Fitting a nanobody to a DUF1653 domain-containing protein

This site on a DUF1653 domain-containing protein mixes aromatic rings with acidic and basic side chains. A binder has to cover the greasy surfaces while offering partners to the polar groups that it takes out of water. All structures and binding outcomes here are computed, with none measured in an experiment.

Target sequence: MKSANEDYCGKYQHFKNKNLYEVIGVARHSETLEEMIIYKALYECEEFGKDQIWVRPKIMFFEQVEYEGSIVPRFMKIS

Starting nanobody sequence: EVQLVESGGGVVQPGGSLRLSCVASRIDIRYYIMAWYRQTPGNQRDWLATISTGGITKYADSVKGRFTVSRDNAKNTVYLQMNSLRPEDTALYYCRDVLDGYWGQGTLVTVSS

Backbone model:
């Protein structure tokens, strides 16, 4: 059985700010059992610095959102 | 599309207090990190305070101890309680959905002597 991480890993672009992220894994929240996407910013910003690692529920990471009159993925996989 | 609407700005004397509100729509703030910023003419927006989904807060040194960020998820609203206001706190105040980058239109706070 292939790891769930292999299906989701790769580079993604945020729908609004167009910044790039790398999904580096999938985790399970130990208390809620919710699946979480582990992703790293591929940009530097003053507030969070360089290479900030984020965690977000899988459902929210892959959610489609309304933007400028269209329904688009929050993160689009680009590679 | 997500909208954030700030209110509660106004004119106040130095040493006074104001409470700003940010009402969100088309987003459930329960699941989002929210923040407050302020801006003076000709300058970048300055970060002031952040509140996590779990209620953990962080503050810029310039406002620590004077400002308090809070959330009321049932009302889909974030607050900024501003105490001990100074003339240098005069600015347009914005709330922000941090990770998706939405901003409100701002509410003006003027602290005049």
């Amino acid at each position: 059985m292939k790891s769930a991480n292999e299906d989701y890993c790769g580079k993604y672009q945020h729908f609004k700010n167009k910044n790039l992220y790398e999904v580096i894994g999938v985790a399970r929240h130990s208390e809620t059992l919710e699946e979480m996407i582990i992703y790293k910013a591929l940009y530097e910003c003053e507030e969070f610095g360089k290479d900030q690692i984020w965690v977000r529920p899988k459902i929210m990471f892959f959610e489609q959102v309304e933007y400028e009159g269209s329904i688009v993925p929050r993160f689009m996989k680009i590679s | 599309e997500v909208q954030l609407v700030e209110s509660g700005g106004g004119v106040v004397q130095p040493g006074g207090s104001l409470r700003l509100s940010c009402v969100a729509s088309r987003i459930d703030i329960r699941y989002y990190i929210m923040a407050w910023y302020r801006q003076t003419p000709g300058n970048q927006r300055d970060w002031l305070a952040t509140i996590s989904t779990g209620g953990i807060t962080k503050y810029a040194d310039s406002v620590k101890g004077r400002f308090t960020v809070s959330r009321d998820n049932a009302k889909n609203t974030v607050y900024l309680q501003m105490n001990s206001l100074r003339p240098e706190d005069t600015a347009l105040y914005y709330c922000r959905d941090v990770l998706d980058g939405y901003w409100g239109q701002g509410t003006l706070v003027t602290v005049s002597s």

Numbering runs sequentially along each chain and follows no antibody scheme. Each trial makes one or more swaps in the nanobody and is compared with the parent sequence, the best design up to that point.

Problem 1. Should the CDR3 swap L99G be avoided?

Solution. Yes, predicted binding drops. L99 rests against target W54 and R56, and with glycine the nanobody has no reliable pose. Removing the side chain probably costs that packing and loosens the loop.

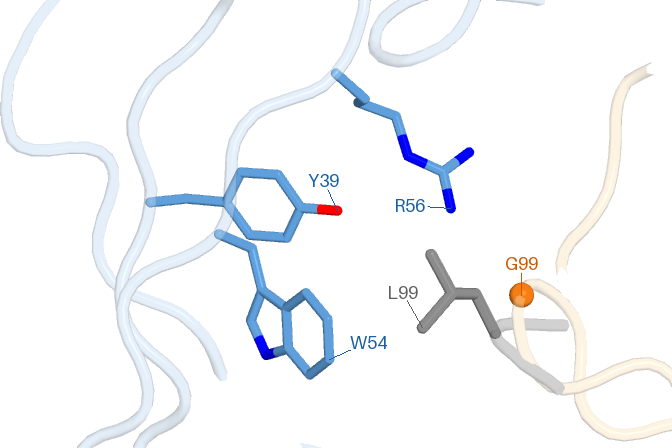
L99G with target Y39, W54 and R56; close-ups show the old side chain in gray, the new in orange and target residues in blue. Throughout, dashed lines are the polar contacts of just the one model drawn; the text goes by what most predictions agree on, which may be fewer bonds.

Problem 2. Which way does affinity move with D100E in CDR3?

Solution. Downward, in the prediction. D100 forms salt bridges with target R56 and R74, hydrogen-bonds to target H14, and lies against H14 and F15. The variant cannot be placed with confidence. Glutamate keeps the charge, so its extra length is the likely difficulty.

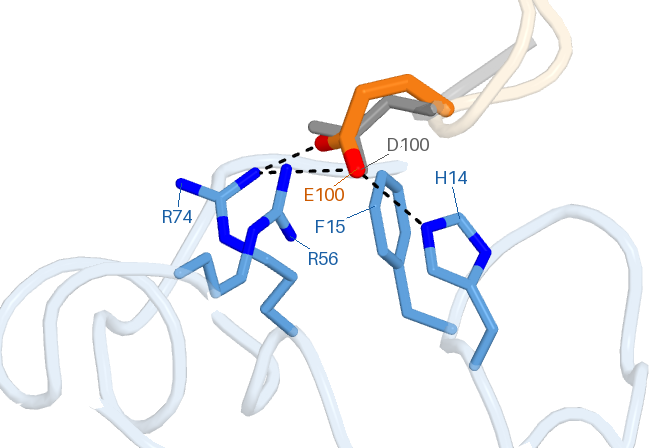
D100E with target H14, F15, R56 and R74.

Problem 3. Assume L99V and D100E are introduced together. Is binding predicted to drop?

Solution. Yes, it is predicted to drop steeply, and no dependable pose emerges. The loss exceeds that from D100E alone, which suggests that the shorter valine cannot replace leucine against target W54 and R56.

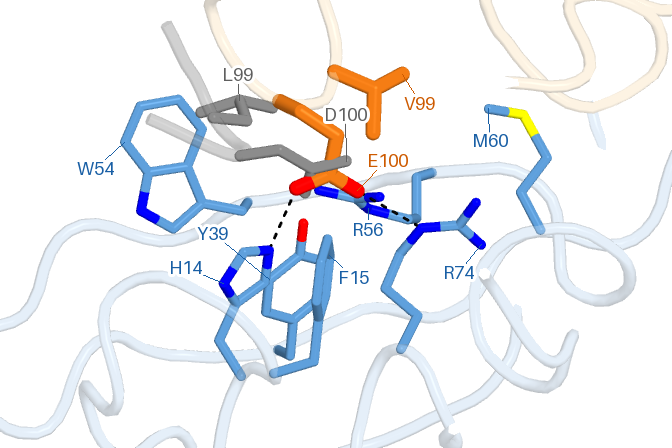
L99V and D100E with target H14, F15, W54, R56 and R74.

Problem 4. Is it true that Y32Q in CDR1 would leave binding unaffected?

Solution. No, modelled binding falls. Y32 leans on target M60 and hydrogen-bonds to target R74, whereas the variant's placement is uncertain. Glutamine can form hydrogen bonds but presumably cannot stand in for the ring.

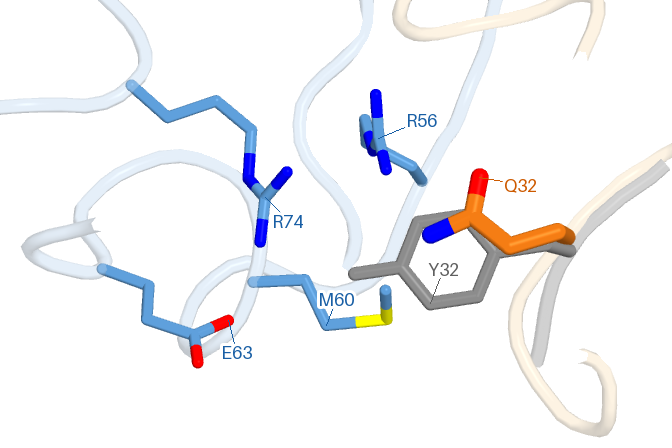
Y32Q with target R56, M60, E63 and R74.

Problem 5. Should Y31A in CDR1 with G101R in CDR3 be avoided?

Solution. Yes, predicted binding drops sharply. In the parent sequence, Y31 meets target M60 and the G101 backbone hydrogen-bonds to target K16. The variant has no trustworthy pose. Losing the ring or adding positive charge near that lysine could each be responsible.

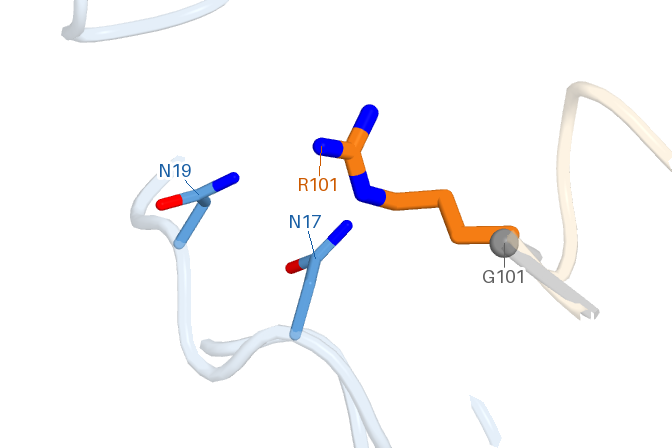
G101R, laid onto the parent sequence's pose, with target N17 and N19.

Problem 6. In which direction does G101L move affinity?

Solution. Computed affinity moves downward. Leucine could in principle keep the backbone hydrogen bond to target K16, but no firm pose shows whether it does. A greasy side chain may be a poor match for this polar target loop.

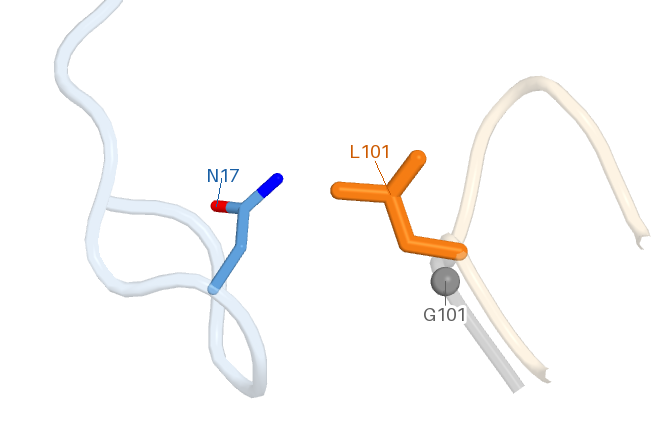
G101L beside target N17.

Problem 7. Suppose CDR3 receives V98L and D100N. Is binding predicted to drop?

Solution. Yes, a large drop is predicted, and the pose becomes uncertain. V98 sits against target F48, while D100 pairs with target R56 and R74. Neutral asparagine cannot form those salt bridges, a plausible cause, although the larger leucine may contribute.

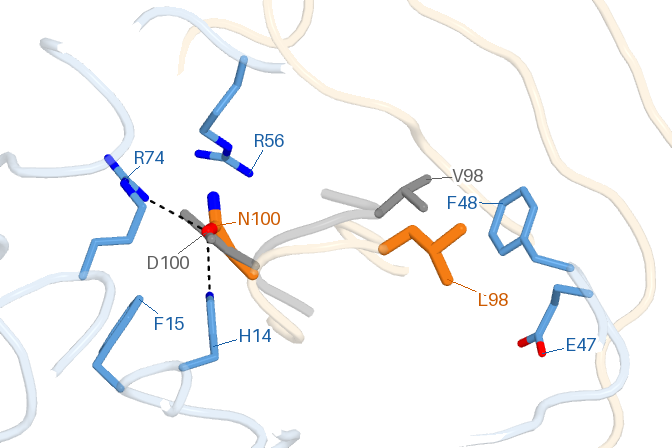
V98L and D100N with target H14, F15, E47, F48, R56 and R74.

Problem 8. Would G101D leave binding unaffected?

Solution. No, predicted binding rises. D101 keeps the backbone hydrogen bond to target K16 and adds packing and a hydrogen bond with target N17. A short polar side chain appears to suit this neighbor better than leucine does. Elsewhere, binder W47 and T50 gain hydrogen bonds to target E47, while binder D100 loses its packing against target H14. G101D joins the parent sequence.

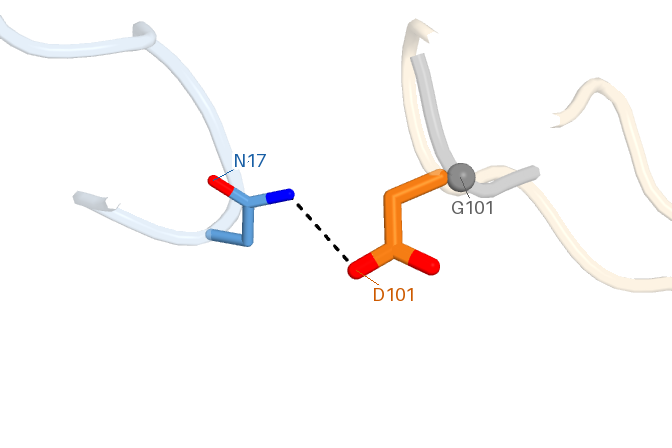
G101D beside target N17.

Problem 9. Should the CDR1 pair Y31F and Y32R be avoided?

Solution. Yes, modelled binding falls a long way. Either ring at binder position 31 only grazes target M60. R32, however, loses tyrosine's contacts with target M60 and R74 and brings a positive charge close to R74, so repulsion is a likely contributor. Binder E1 also loses its hold on target E66, Y67 and E68, though binder R96 gains a salt bridge with target E47.

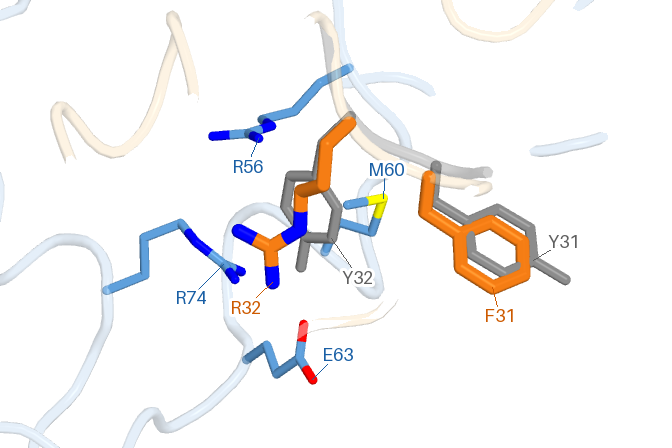
Y31F and Y32R with target R56, M60, E63 and R74.

Problem 10. Where does affinity go with V98Q and D100K?

Solution. Far downward, by prediction, with no credible pose. Glutamine puts a polar group where valine meets target F48, and lysine reverses the charge facing target R56 and R74. Both look unfavorable, but their effects cannot be separated.

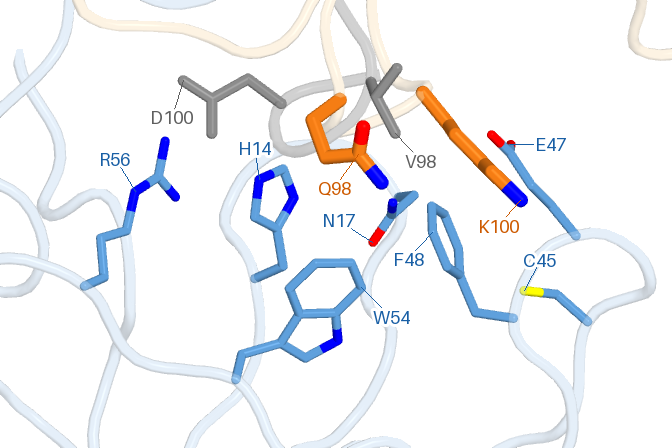
V98Q and D100K, laid onto the parent sequence's pose, with target H14, E47, F48, W54 and R56.

Problem 11. Assume I33L is introduced in CDR1 and Y102F in CDR3. Is binding predicted to drop?

Solution. No, it is predicted to rise. L33 brushes target F48, where I33 has no steady contact. F102 retains tyrosine's packing against target F15 and K16 and adds target Y67, and binder E1 settles against target E66. Shedding the hydroxyl may let the ring fit more closely, though neither swap is tested alone. Both are carried forward.

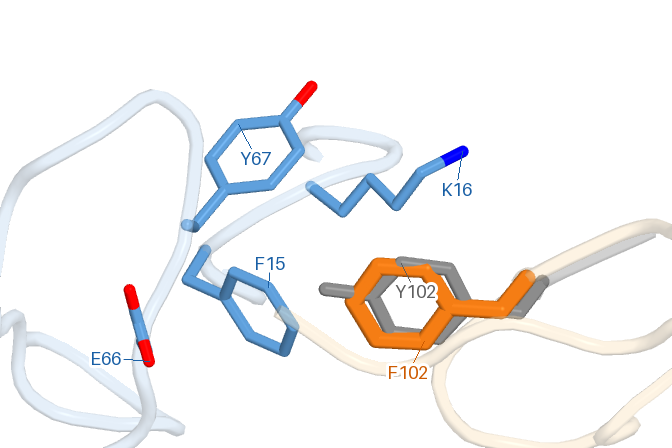
Y102F with target F15, K16, E66 and Y67.

Problem 12. Is it true that L33F with D101M would leave binding unchanged?

Solution. No, computed binding is much weaker, and the variant cannot be positioned reliably. Phenylalanine may crowd the spot where L33 just reaches target F48, and methionine may suit target N17 less well than aspartate does. Either could account for the loss.

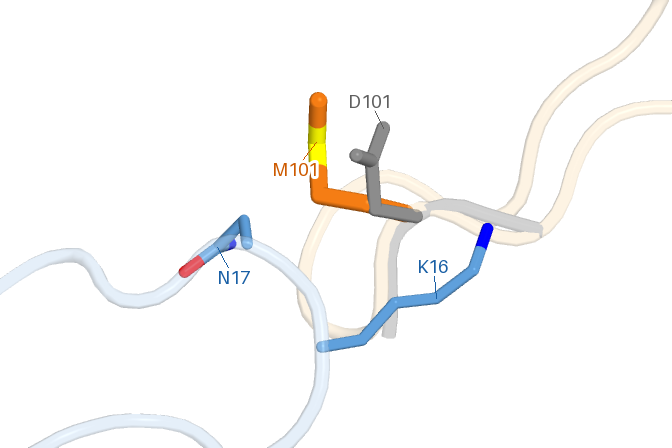
D101M with target K16 and N17.

Problem 13. Should Y31F in CDR1 with T50N in CDR2 be avoided?

Solution. Not necessarily; the pair is predicted to be about neutral. F31 skims target M60 just as tyrosine does. N50 gives up threonine's hydrogen bond to target E47 and lightly touches target F48. These changes seem minor or offsetting, and the parent sequence stays as it is.

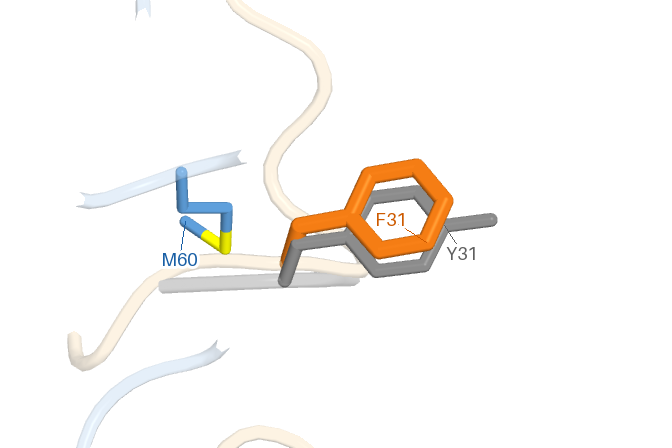
Y31F beside target M60.

Problem 14. Which way does affinity move with V98F and L99W in CDR3?

Solution. Predicted affinity moves upward. V98 makes only glancing contact with target E47 and F48, whereas F98 packs against both. W99 keeps leucine's backbone hydrogen bond to target H14 and its contact with target W54, while exchanging target R56 for F48. Binder D100 loses its salt bridge to target R56, but broader aromatic packing plausibly outweighs that. Both swaps enter the parent sequence.

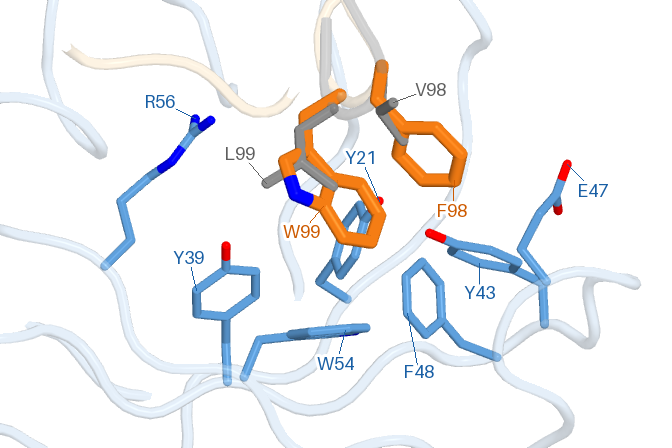
V98F and L99W with target Y21, Y39, Y43, E47, F48, W54 and R56.

Problem 15. Suppose F98I and F102L are introduced. Is binding predicted to drop?

Solution. Yes, it is predicted to drop heavily. I98 keeps target F48 but loses target E47. L102 scarcely reaches target K16 and gives up target F15 and Y67, and binder E1 loses its contacts with target E66 through E68. Branched aliphatic side chains apparently cover less of this surface than the two rings do.

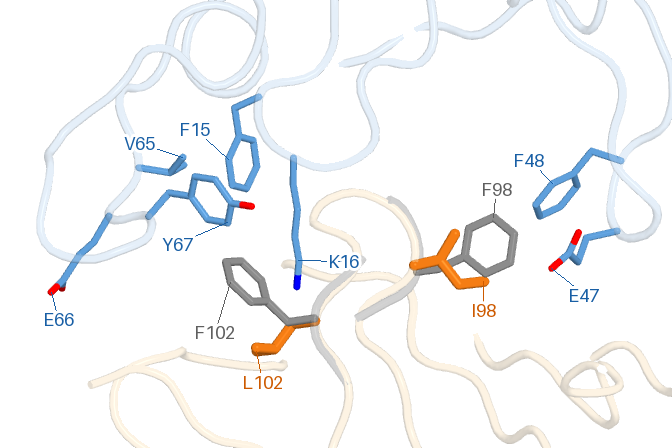
F98I and F102L with target F15, K16, E47, F48 and Y67.

Problem 16. Would Y31I with D101I leave binding unaffected?

Solution. No, expected binding falls greatly. Binder position 31 stays at the fringe of target M60, and I101 keeps the backbone bond to target K16 while packing against target H14, K16 and N17. However, binder D100 loses its hydrogen bond to target H14, and binder W99 trades target F48 for target Y21 and Y39. The added bulk at 101 may disturb its neighbors, although Y31I could share the blame.

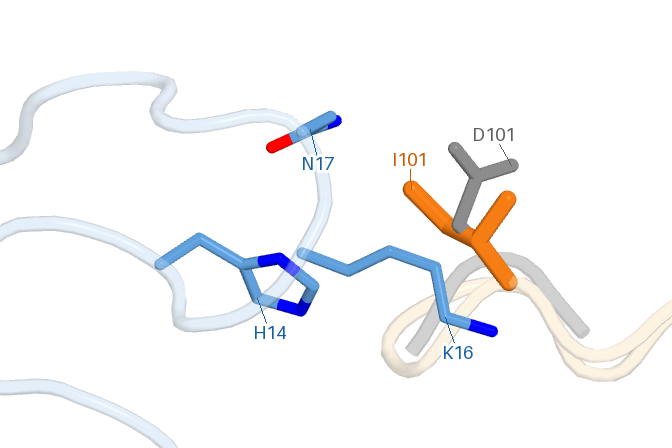
D101I with target H14, K16 and N17.

Problem 17. Should D100Q with F102L be avoided?

Solution. Yes, predicted binding drops. Q100 has only a hydrogen bond to target R74 in place of aspartate's salt bridge and its contacts with target H14 and F15. L102 again leaves target F15 and Y67. The whole pose shifts, detaching binder E1 and bringing binder D46 near the like-charged target E46, so the cost is hard to assign to either swap.

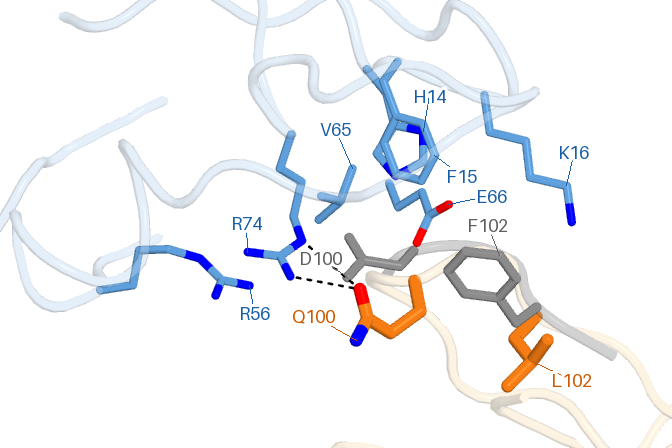
D100Q and F102L with target H14, F15, K16, R56 and R74.

Problem 18. In which direction does affinity move with W99L and D101G, which restore two starting residues?

Solution. Modelled affinity moves steeply downward. L99 still meets target W54 but lacks tryptophan's contact with target F48 and its backbone bond to target H14. G101 keeps its bond to target K16 but loses target N17. The loss at 101 agrees with trial 8, while the share due to W99L is unresolved.

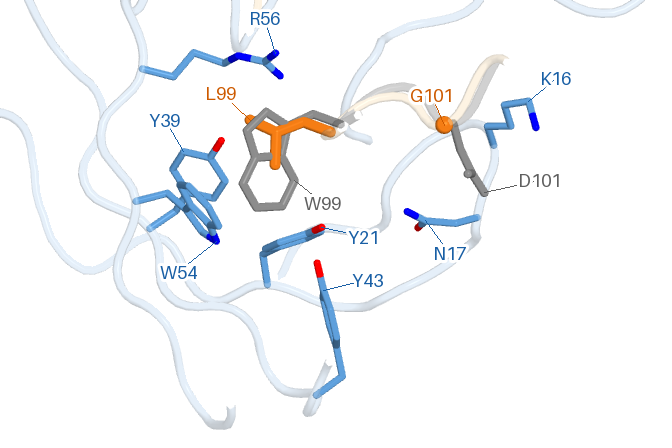
W99L and D101G with target K16, N17, Y21, Y39, Y43, W54 and R56.

Problem 19. Assume Y32I and F102I are introduced. Is binding predicted to drop?

Solution. Yes, the predicted drop is large. I32 makes no lasting contact, forfeiting target M60 and R74. I102 only grazes target K16, leaving target F15 and Y67, and binder E1 also slips off target Y67. Isoleucine seems to lack the reach and flat face of the rings it replaces.

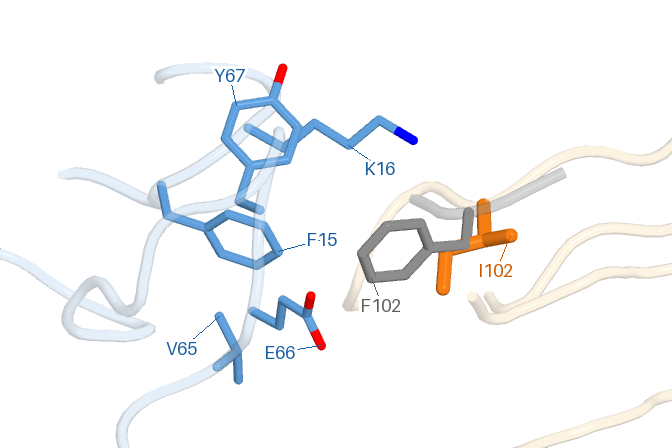
F102I with target F15, K16, V65, E66 and Y67.

The best design overall comes from trial 14 and carries I33L, V98F, L99W, G101D and Y102F. It is predicted to bind far better than the starting nanobody, and its interface is modelled with confidence.

Final sequence: EVQLVESGGGVVQPGGSLRLSCVASRIDIRYYLMAWYRQTPGNQRDWLATISTGGITKYADSVKGRFTVSRDNAKNTVYLQMNSLRPEDTALYYCRDFWDDFWGQGTLVTVSS

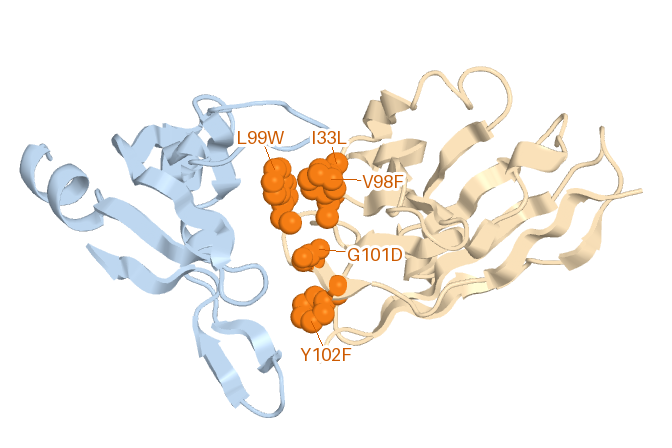
The final complex, with the target in pale blue, the binder in pale orange and side chains that differ from the start as orange spheres.

The predictions favor a binder whose CDR3 holds two short acids between aromatic rings. Binder F98 and W99 cover target E47, F48 and W54, and binder F102 lies against target F15, K16 and Y67. Between them, binder D100 engages target H14 and R74, and binder D101 meets target K16 and N17. In CDR1, tyrosine at 32 supplies both a ring for target M60 and a hydrogen bond to target R74. Around this core, binder E1 and R26 contact target E66, and binder Y37, W47 and K58 contact target E47, though no swap tests these supports.

The predictions disfavor shrinking binder position 99, lengthening the acid at 100, putting a greasy side chain at 101 or removing the ring at 32. On the less direct evidence of paired swaps, they also argue against aliphatic replacements for the rings at 98 and 102, a neutral residue at 100, and positive charge at 32, 100 or 101, where the target already presents basic side chains.